Nanobody substitutions against dTDP-4-dehydrorhamnose 3,5-epimerase

The target is dTDP-4-dehydrorhamnose 3,5-epimerase from the FCB group.

Target sequence: MDGVRLLELVRVPDSRGSFLELFRMKWLEDLFTDQVQVNCSISRAGVLRGMHYHERQWDLWVPVRGNMNVGLADLRRDSATHGTAVTLRMGGDDPRGLLIPPGVAHGYAALSDIILIYVVNRYYDGTDEFGTAWDDPALGIEWGLKDPLLSERDRDNPGTGW

Starting nanobody, numbered sequentially along the chain: EVQLVESGGGLVQPGGSLRLSCAASGFSVSSYYIAWFRQAPGKEREGVSGILSDEGFTYYADSVKGRFTISSDNAKNTVYLQMNSLRPEDTAVYYCARLLPGSRGRSGEDRFGYWGKGTLVTVSS

Structure prediction before any mutation:
């Protein structure tokens, strides 16, 4: 999917636990120049969050504990990959950063209790977040949850409208 | 049916305080982004503050930071705007509104699909 990147991260384990450098502005200096906001999303197994997209914001997702399926859908009409959706397994055992550009709808299904750290390049003002239905048949995303728990807002999202 | 009803407006002297309420019905305030807008005479309607309570996000316009506080009481399904240190330039009709999730390509107030009728705040000696 055009503009979506996976960053390989290095977890250094020892007998006490492990160390993981999650983010450095220099890794993405063309995108993170003046605003950086770091958020933590914690979900119990069975929770689904999404799908959301932005017109200006970039997201870098780093799951640090647990396992999740990520759903992505390219809503950008001028993209070479417009109209495609993918599913990606992510988790703290295989640490990777997922870079998500504006116009790519994203969500995750928690297969276990999870902790997701995500870094964004715009401060939250409420207006650069949009939604699309997680279960739109046009997406074809297999989330891996039988009866997911979603917020009222995420259940109320409109169809994708490619 | 989604409804938003503002209350708490009135006449207050400069330096005074008011608390606005936005009572919601037909949805849970905790799950949606709720914002306060205001429109002063002769001016365009502008965003003042917003809250997405189930994710812990708040927003304040620069002109009100430090003076206004947005909060929610999820048990009462109500959003509040505590306005302190009021100035004459805060005089406006104040509206609460709920964000539309699928308003791609829209900006500003056009992102909001449900609006209250407004409550007048007048700051004058």
């Amino acid at each position: 999917m055009d503009g979506v990147r996976l960053l390989e991260l290095v977890r250094v384990p020892d007998s006490r636990g492990s160390f993981l450098e999650l983010f450095r502005m220099k890794w993405l200096e063309d995108l993170f120049t003046d605003q950086v906001q770091v958020n933590c999303s914690i979900s119990r197994a069975g929770v689904l969050r999404g799908m959301h997209y932005h017109e200006r914001q970039w997201d870098l997702w780093v799951p640090v504990r647990g396992n999740m399926n990520v759903g992505l859908a390219d809503l950008r009409r001028d993209s070479a990959t417009h109209g495609t959706a993918v599913t990606l397994r992510m988790g703290g055992d295989d640490p990777r950063g997922l870079l998500i550009p504006p116009g790519v709808a994203h969500g995750y299904a928690a297969l276990s209790d999870i902790i997701l750290i995500y870094v964004v390049n715009r401060y939250y003002d409420g207006t650069d977040e949009f939604g699309t239905a997680w279960d739109d048949p046009a997406l074809g995303i297999e989330w891996g949850l039988k009866d997911p728990l979603l917020s009222e807002r995420d259940r109320d999202n409109p169809g994708t409208g490619w | 049916e989604v409804q938003l009803v503002e209350s708490g407006g009135g006449l207050v002297q400069p330096g005074g305080s008011l608390r606005l309420s936005c009572a919601a019905s037909g949805f849970s305030v905790s799950s949606y982004y709720i914002a306060w807008f205001r429109q002063a005479p002769g001016k365009e309607r502008e965003g003042v503050s917003g809250i997405l309570s189930d994710e812990g996000f708040t927003y304040y316009a620069d002109s009100v930071k430090g003076r206004f506080t947005i909060s929610s009481d999820n048990a009462k399904n109500t959003v509040y705007l505590q306005m302190n240190s009021l100035r004459p330039e805060d005089t406006a009709v104040y509206y609460c509104a709920r964000l539309l999730p699928g308003s791609r390509g829209r900006s500003g107030e056009d992102r909001f699909g449900y609006w209250g009728k407004g409550t007048l705040v007048t700051v004058s000696s």

All structures and effects on binding described here are computed predictions rather than measurements.

Round 1 applies E55->V/F57->H/Y59->R to CDR2 of the parent sequence (the best design so far, here the starting nanobody). Binder E55 forms a salt bridge with target R153, F57 rests against target N39 and Y124, and Y59 against target D125. Predicted binding places the variant below the parent sequence. The model cannot position it reliably, and the three substitutions share the blame.

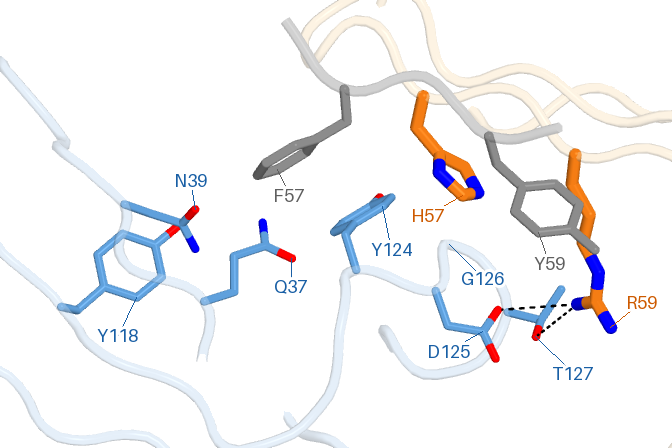
F57->H and Y59->R near target N39, Y124 and D125, with old side chains gray, new ones orange and target residues blue. In every panel, a dashed line is a polar contact in that particular model; the discussion ignores those that don't recur across predictions.

Round 2 tests Y59->W/R104->Y/R111->Y. Y59 touches target D125, while in CDR3 R104 hydrogen-bonds to the backbone of target L75, and R111 to that of T127 and E129. The variant's predicted grip is looser than before. The pose shifts, and Y104 lies among target H52, F130, R153 and N157. W59 has no lasting contact, and Y111 keeps only its packing against target F130. The new contacts apparently fail to replace the arginines' backbone bonds.

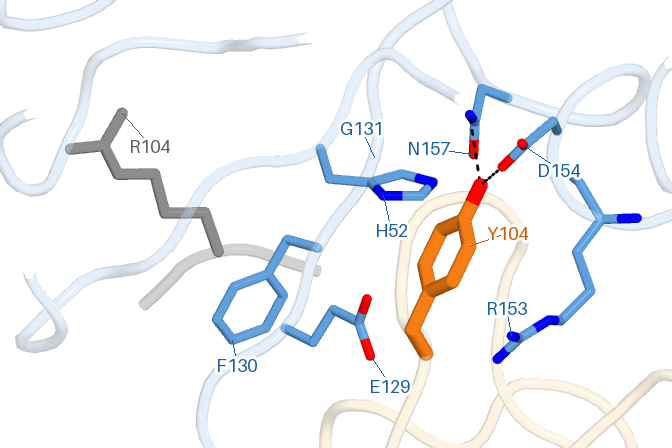
R104->Y among target H52, F130, R153 and N157, with the old binder overlaid on the new pose.

Round 3 makes S103->T, at a CDR3 serine that grazes target F130. Affinity is estimated to be close to that of the parent sequence, which is retained. Threonine also only grazes F130, so its extra methyl group seems to add little.

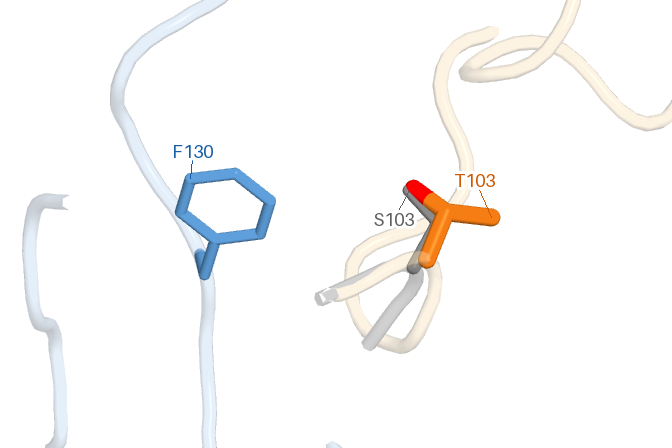
S103->T beside target F130.

Round 4 combines Y33->T/F57->L/G105->E. Y33, in CDR1, lies against target Y124 and G126 and hydrogen-bonds to the D125 backbone. F57 also touches Y124, and the G105 backbone bonds to target E55. Predicted binding moves sharply downward, and no dependable pose emerges. Removing two rings from the Y124 patch and placing an acid beside a target glutamate are both plausible causes.

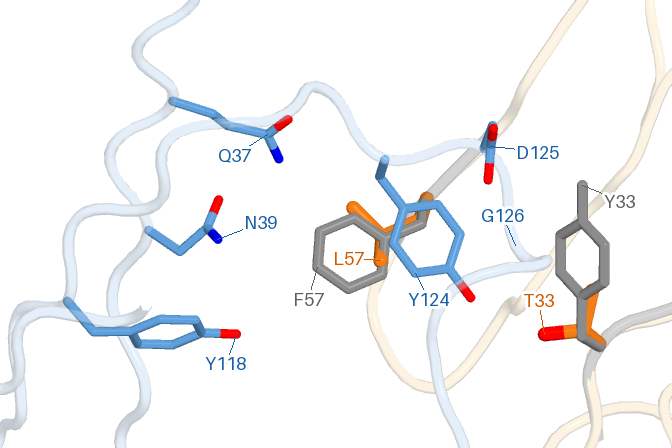
Y33->T and F57->L near target N39, Y124 and G126, overlaid on the earlier pose.

Round 5 tests S103->G/G105->D, at the residues next to target F130 and E55, respectively. The prediction places this variant far below the parent sequence, with no settled pose. Aspartate might repel target E55, or the loop may need a glycine at 105.

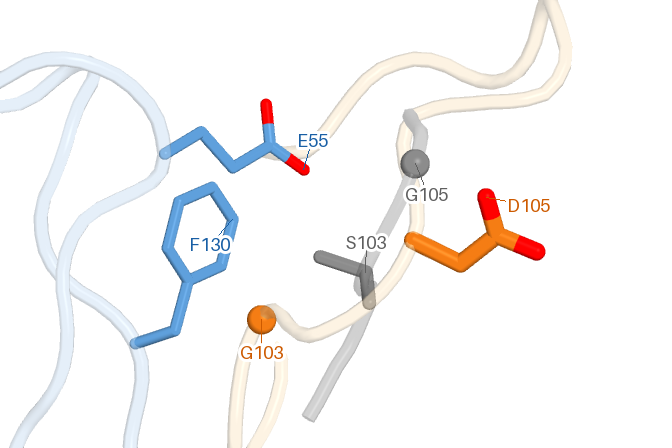
S103->G and G105->D near target F130 and E55.

Round 6 makes F112->D, at a CDR3 phenylalanine in marginal contact with target T127. The modelled grip is much looser than before, and the binder's placement becomes uncertain. So small a contact hardly explains the loss, which suggests that the ring supports the shape of CDR3.

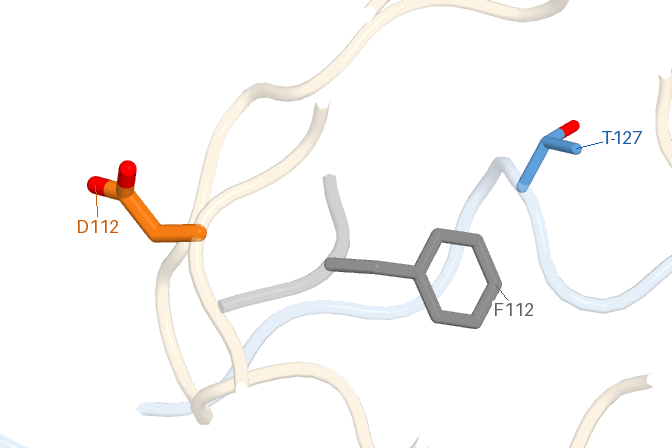
F112->D beside target T127.

Round 7 makes F57->R, replacing the ring against target N39 and Y124. Affinity is estimated to be lower than that of the parent sequence. The binder adopts a different pose, in which R57 forms a salt bridge with target D135. The original patch probably suits an uncharged side chain better.

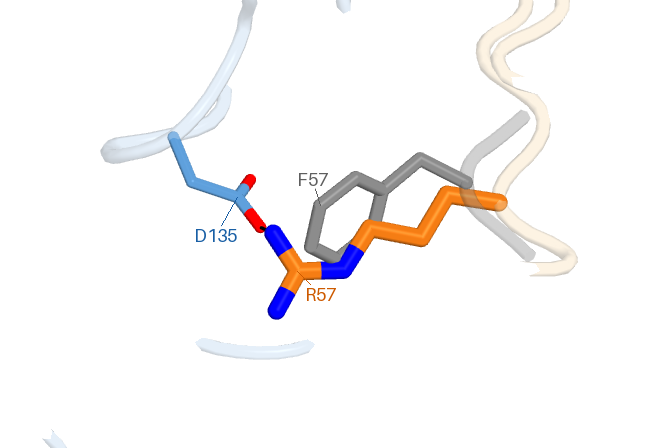
F57->R with target D135, with the old binder overlaid on the new pose.

Round 8 pairs L52->Y/F57->L. Both CDR2 residues touch target Y124, and L52 also reaches R153. The predicted trend in binding is steeply downward, and no reliable pose is found. Tyrosine may be too bulky at 52, although its effect cannot be separated from that of the leucine.

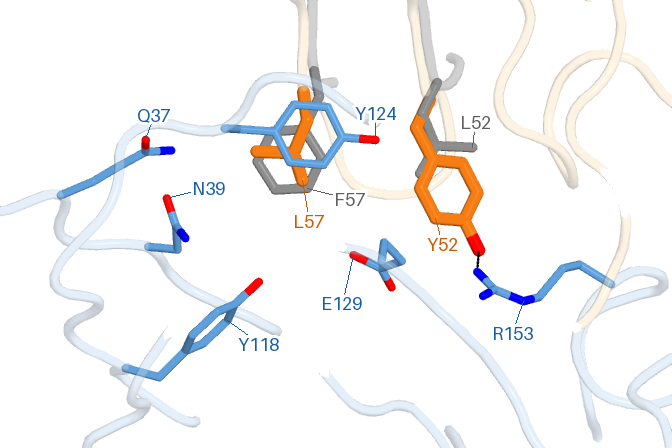
L52->Y and F57->L near target N39, Y124 and R153.

Round 9 tests F57->M/P101->S/S103->G. F57 lies against target N39 and Y124. P101, in CDR3, rests on target N157 and P158 and shares a backbone hydrogen bond with G131, while S103 skims F130. Predicted binding ranks the variant above the parent sequence, and all three substitutions are carried forward. M57 keeps the Y124 contact, S101 keeps the G131 bond, and G103 stays near F130. The contacts do not explain the gain, though a more flexible CDR3 may settle more easily. Tolerance of G103 here points to G105->D as the likelier problem in round 5.

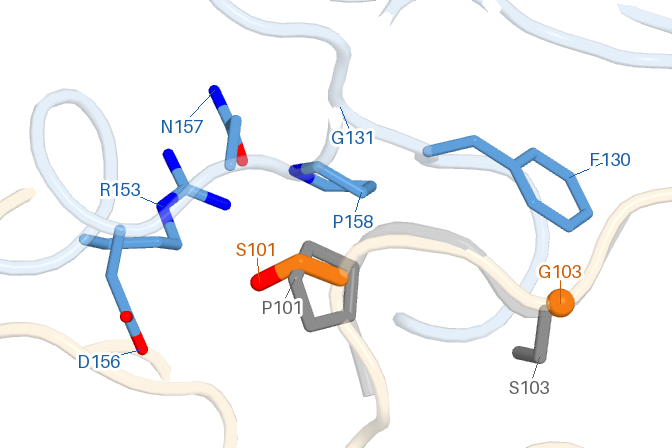
P101->S and S103->G near target F130, G131, N157 and P158.

Round 10 makes Y59->W alone, at the tyrosine against target D125. The predicted grip is no tighter or looser than before, and the parent sequence stands. The larger ring only brushes target Y124 and D125, apparently burying little extra surface.

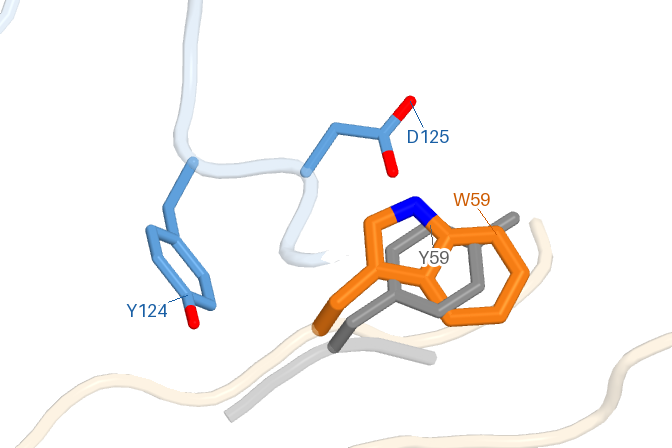
Y59->W beside target Y124 and D125.

Round 11 applies R104->K/R111->F/F112->H to CDR3. R104 sits near the like charge of target R77, R111 bonds to the target T127 backbone and lies against F130, and F112 touches T127. Affinity is estimated to be far lower than that of the parent sequence, and the pose is unresolved. Phenylalanine cannot donate the side-chain hydrogen bond of R111, and histidine is more polar than F112, so either change could contribute.

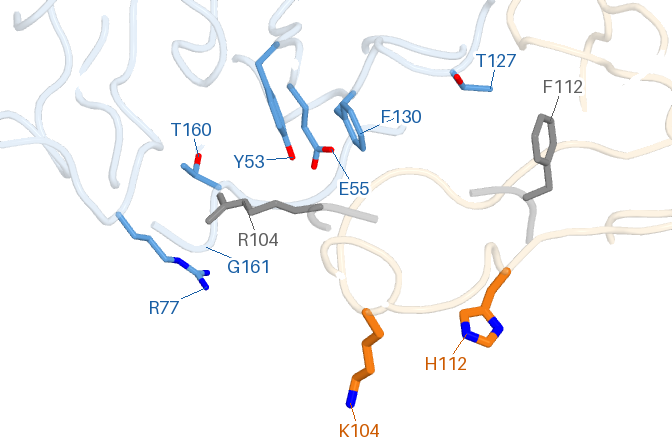
R104->K and F112->H near target R77, T127 and F130, overlaid on the earlier pose.

Round 12 tests G102->N/R106->W/F112->H, also in CDR3. G102 lightly contacts target F130, G131 and P158, R106 grazes target E55, and F112 rests on target T127. Computed binding heads sharply downward, without a trustworthy pose. Added bulk at 102 or 106 may crowd the loop, but the loss of F112 could suffice, as in round 6.

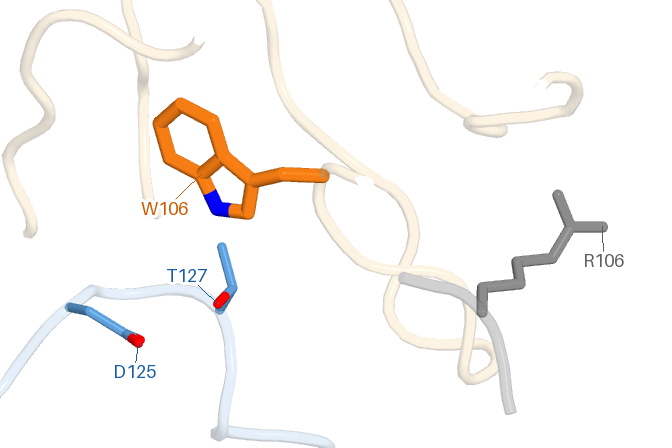
R106->W near target D125 and T127, overlaid on the earlier pose.

Round 13 makes R106->K, at the arginine grazing target E55. The prediction puts the variant above the parent sequence, which it replaces. K106 makes only faint contact with target E55 and F130. Elsewhere, binder R104 regains its bond to the target L75 backbone, and Y59 loses its packing against target D125. The benefit is probably indirect, with the slimmer cation letting the loop adjust.

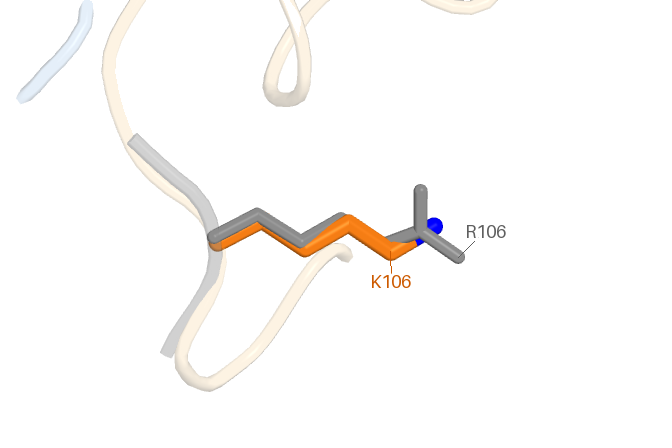
R106->K, with no target residue close enough to be drawn.

Round 14 makes Y32->R in CDR1, where the tyrosine lies against target E152 and R153 and hydrogen-bonds to D156. The expected grip is much looser than before. R32 forms a salt bridge with D156 but no longer packs against E152. Binder S28 loses its side-chain bond to target E152, and S31 loses its bonds to the E152 and R153 backbone, despite gaining one to the E152 side chain. The ring seems to seat CDR1 on this helix in a way that a charge pair cannot.

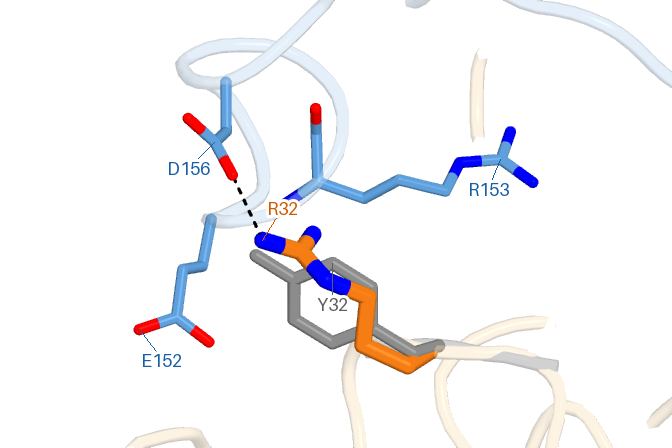
Y32->R beside target E152, R153 and D156.

Round 15 pairs R104->K/G105->A. R104 touches target L75 and R77 and bonds to the L75 backbone, and the G105 backbone bonds to target E55. Affinity is estimated to be far below that of the parent sequence. K104 lies against target Y53 instead, A105 has no persistent contact, and binder R111 loses its bond to target T127. Lysine may be a poor substitute for arginine's multiple hydrogen-bond donors, or even a methyl group at 105 may distort the loop.

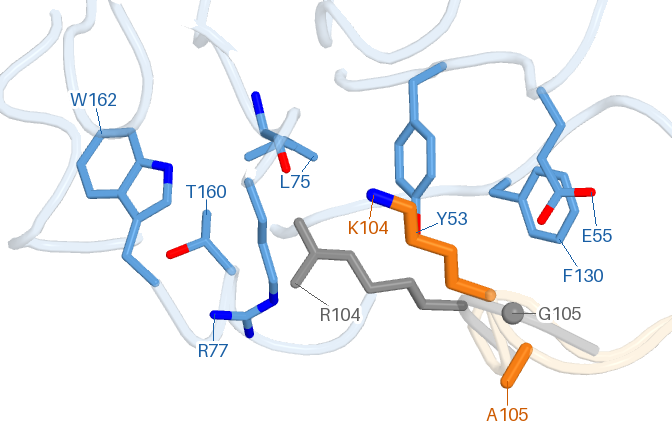
R104->K and G105->A near target Y53, E55, L75 and R77.

Round 16 tests I34->V/Y59->W. I34, in CDR1, makes no regular target contact, and Y59 now only skims target Y124. Predicted binding moves upward, and both substitutions enter the parent sequence. V34 remains out of contact, while W59 packs against target Y124 and D125. Binder S31 gains a bond to target R153, and S101 trades its target G131 bond for one to D156, which loses its salt bridge to binder R98. Since tryptophan alone was neutral in round 10, the gain may depend on V34 or on the intervening K106.

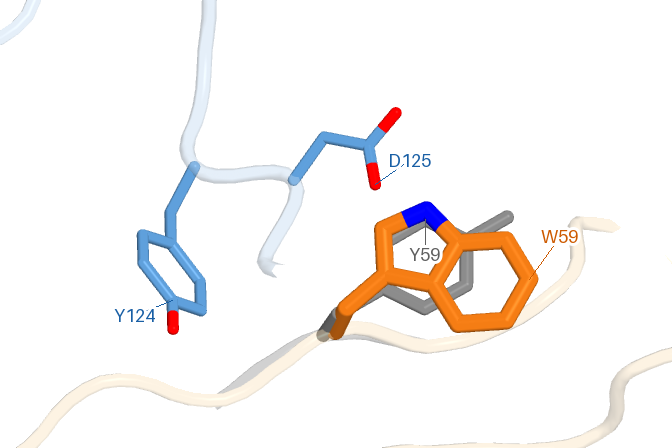
Y59->W beside target Y124 and D125.

Round 17 applies D54->N/T58->M/W59->R to CDR2. D54 has no consistent target contact, T58 grazes target Y124, and W59 covers Y124 and D125. Modelled binding falls below that of the parent sequence. N54 and M58 only brush target S151 and Y124, respectively. R59 forms a salt bridge with D125 but gives up Y124, and binder L52 loses contact with target R153. Aromatic packing may be worth more here than an exposed ion pair.

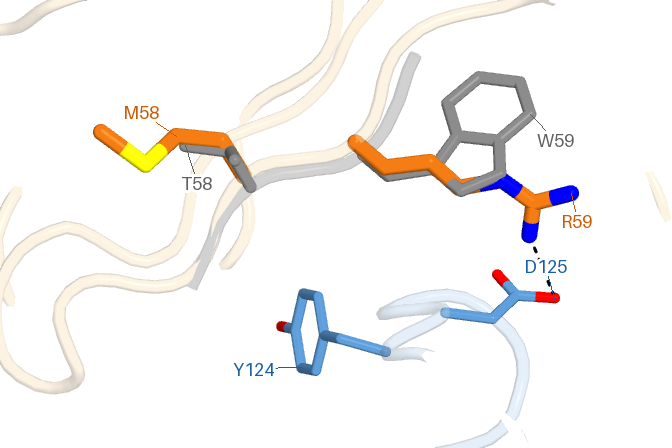
T58->M and W59->R beside target Y124 and D125.

Round 18 pairs S31->Q/R104->G. S31, in CDR1, hydrogen-bonds to the backbone of target E152 and R153, and R104 to that of target L75, T160 and W162. The predicted grip is looser than before. Q31 still bonds to E152 and R153, whereas G104 merely grazes target Y53 and F130. The lost arginine bonds are the likelier cause, though neither substitution is tested alone.

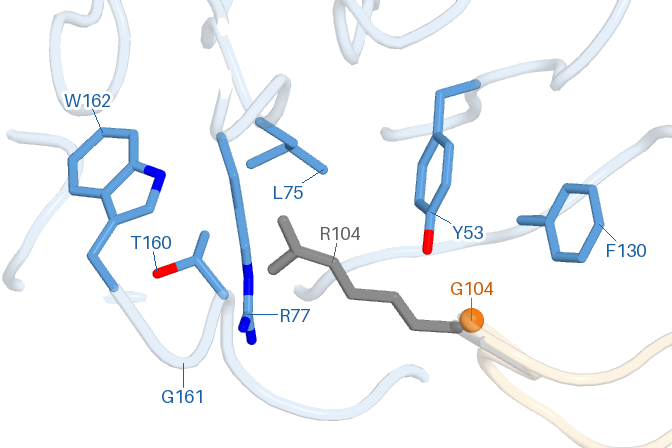
R104->G near target L75, F130, T160 and W162.

The best design is the round 16 variant, carrying I34->V/F57->M/Y59->W/P101->S/S103->G/R106->K. It is predicted to bind far better than the starting nanobody, with moderate confidence in the modelled interface.

Final sequence: EVQLVESGGGLVQPGGSLRLSCAASGFSVSSYYVAWFRQAPGKEREGVSGILSDEGMTWYADSVKGRFTISSDNAKNTVYLQMNSLRPEDTAVYYCARLLSGGRGKSGEDRFGYWGKGTLVTVSS

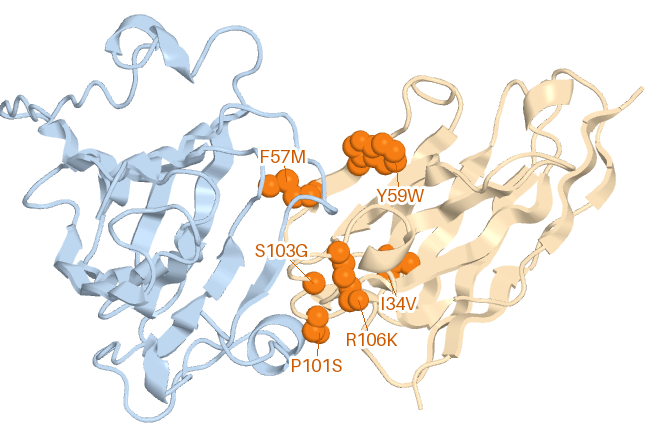
The final complex, with the target pale blue, the binder pale orange and side chains that differ from the start as orange spheres.

The predictions favor a binder that engages three areas of this target. At the helical residues E152, R153 and D156, they favor small hydrogen-bonding side chains at binder positions 28, 31 and 101, tyrosine at 32, and the retained L52 and E55 against target R153. Around target Y124 and D125, they favor uncharged packing from binder Y33, M57 and an aromatic residue at 59. In CDR3, they favor arginines at 104 and 111 that bond to the target backbone, phenylalanine at 112 against target T127, glycines at 102, 103 and 105, and lysine at 106. Many of these preferences rest on combined substitutions. The clearest changes to avoid are arginine in place of the ring at 32 or 57, despite the salt bridges it forms, and aspartate at 112. Every variant that replaces R104 or G105 is also predicted to bind less well.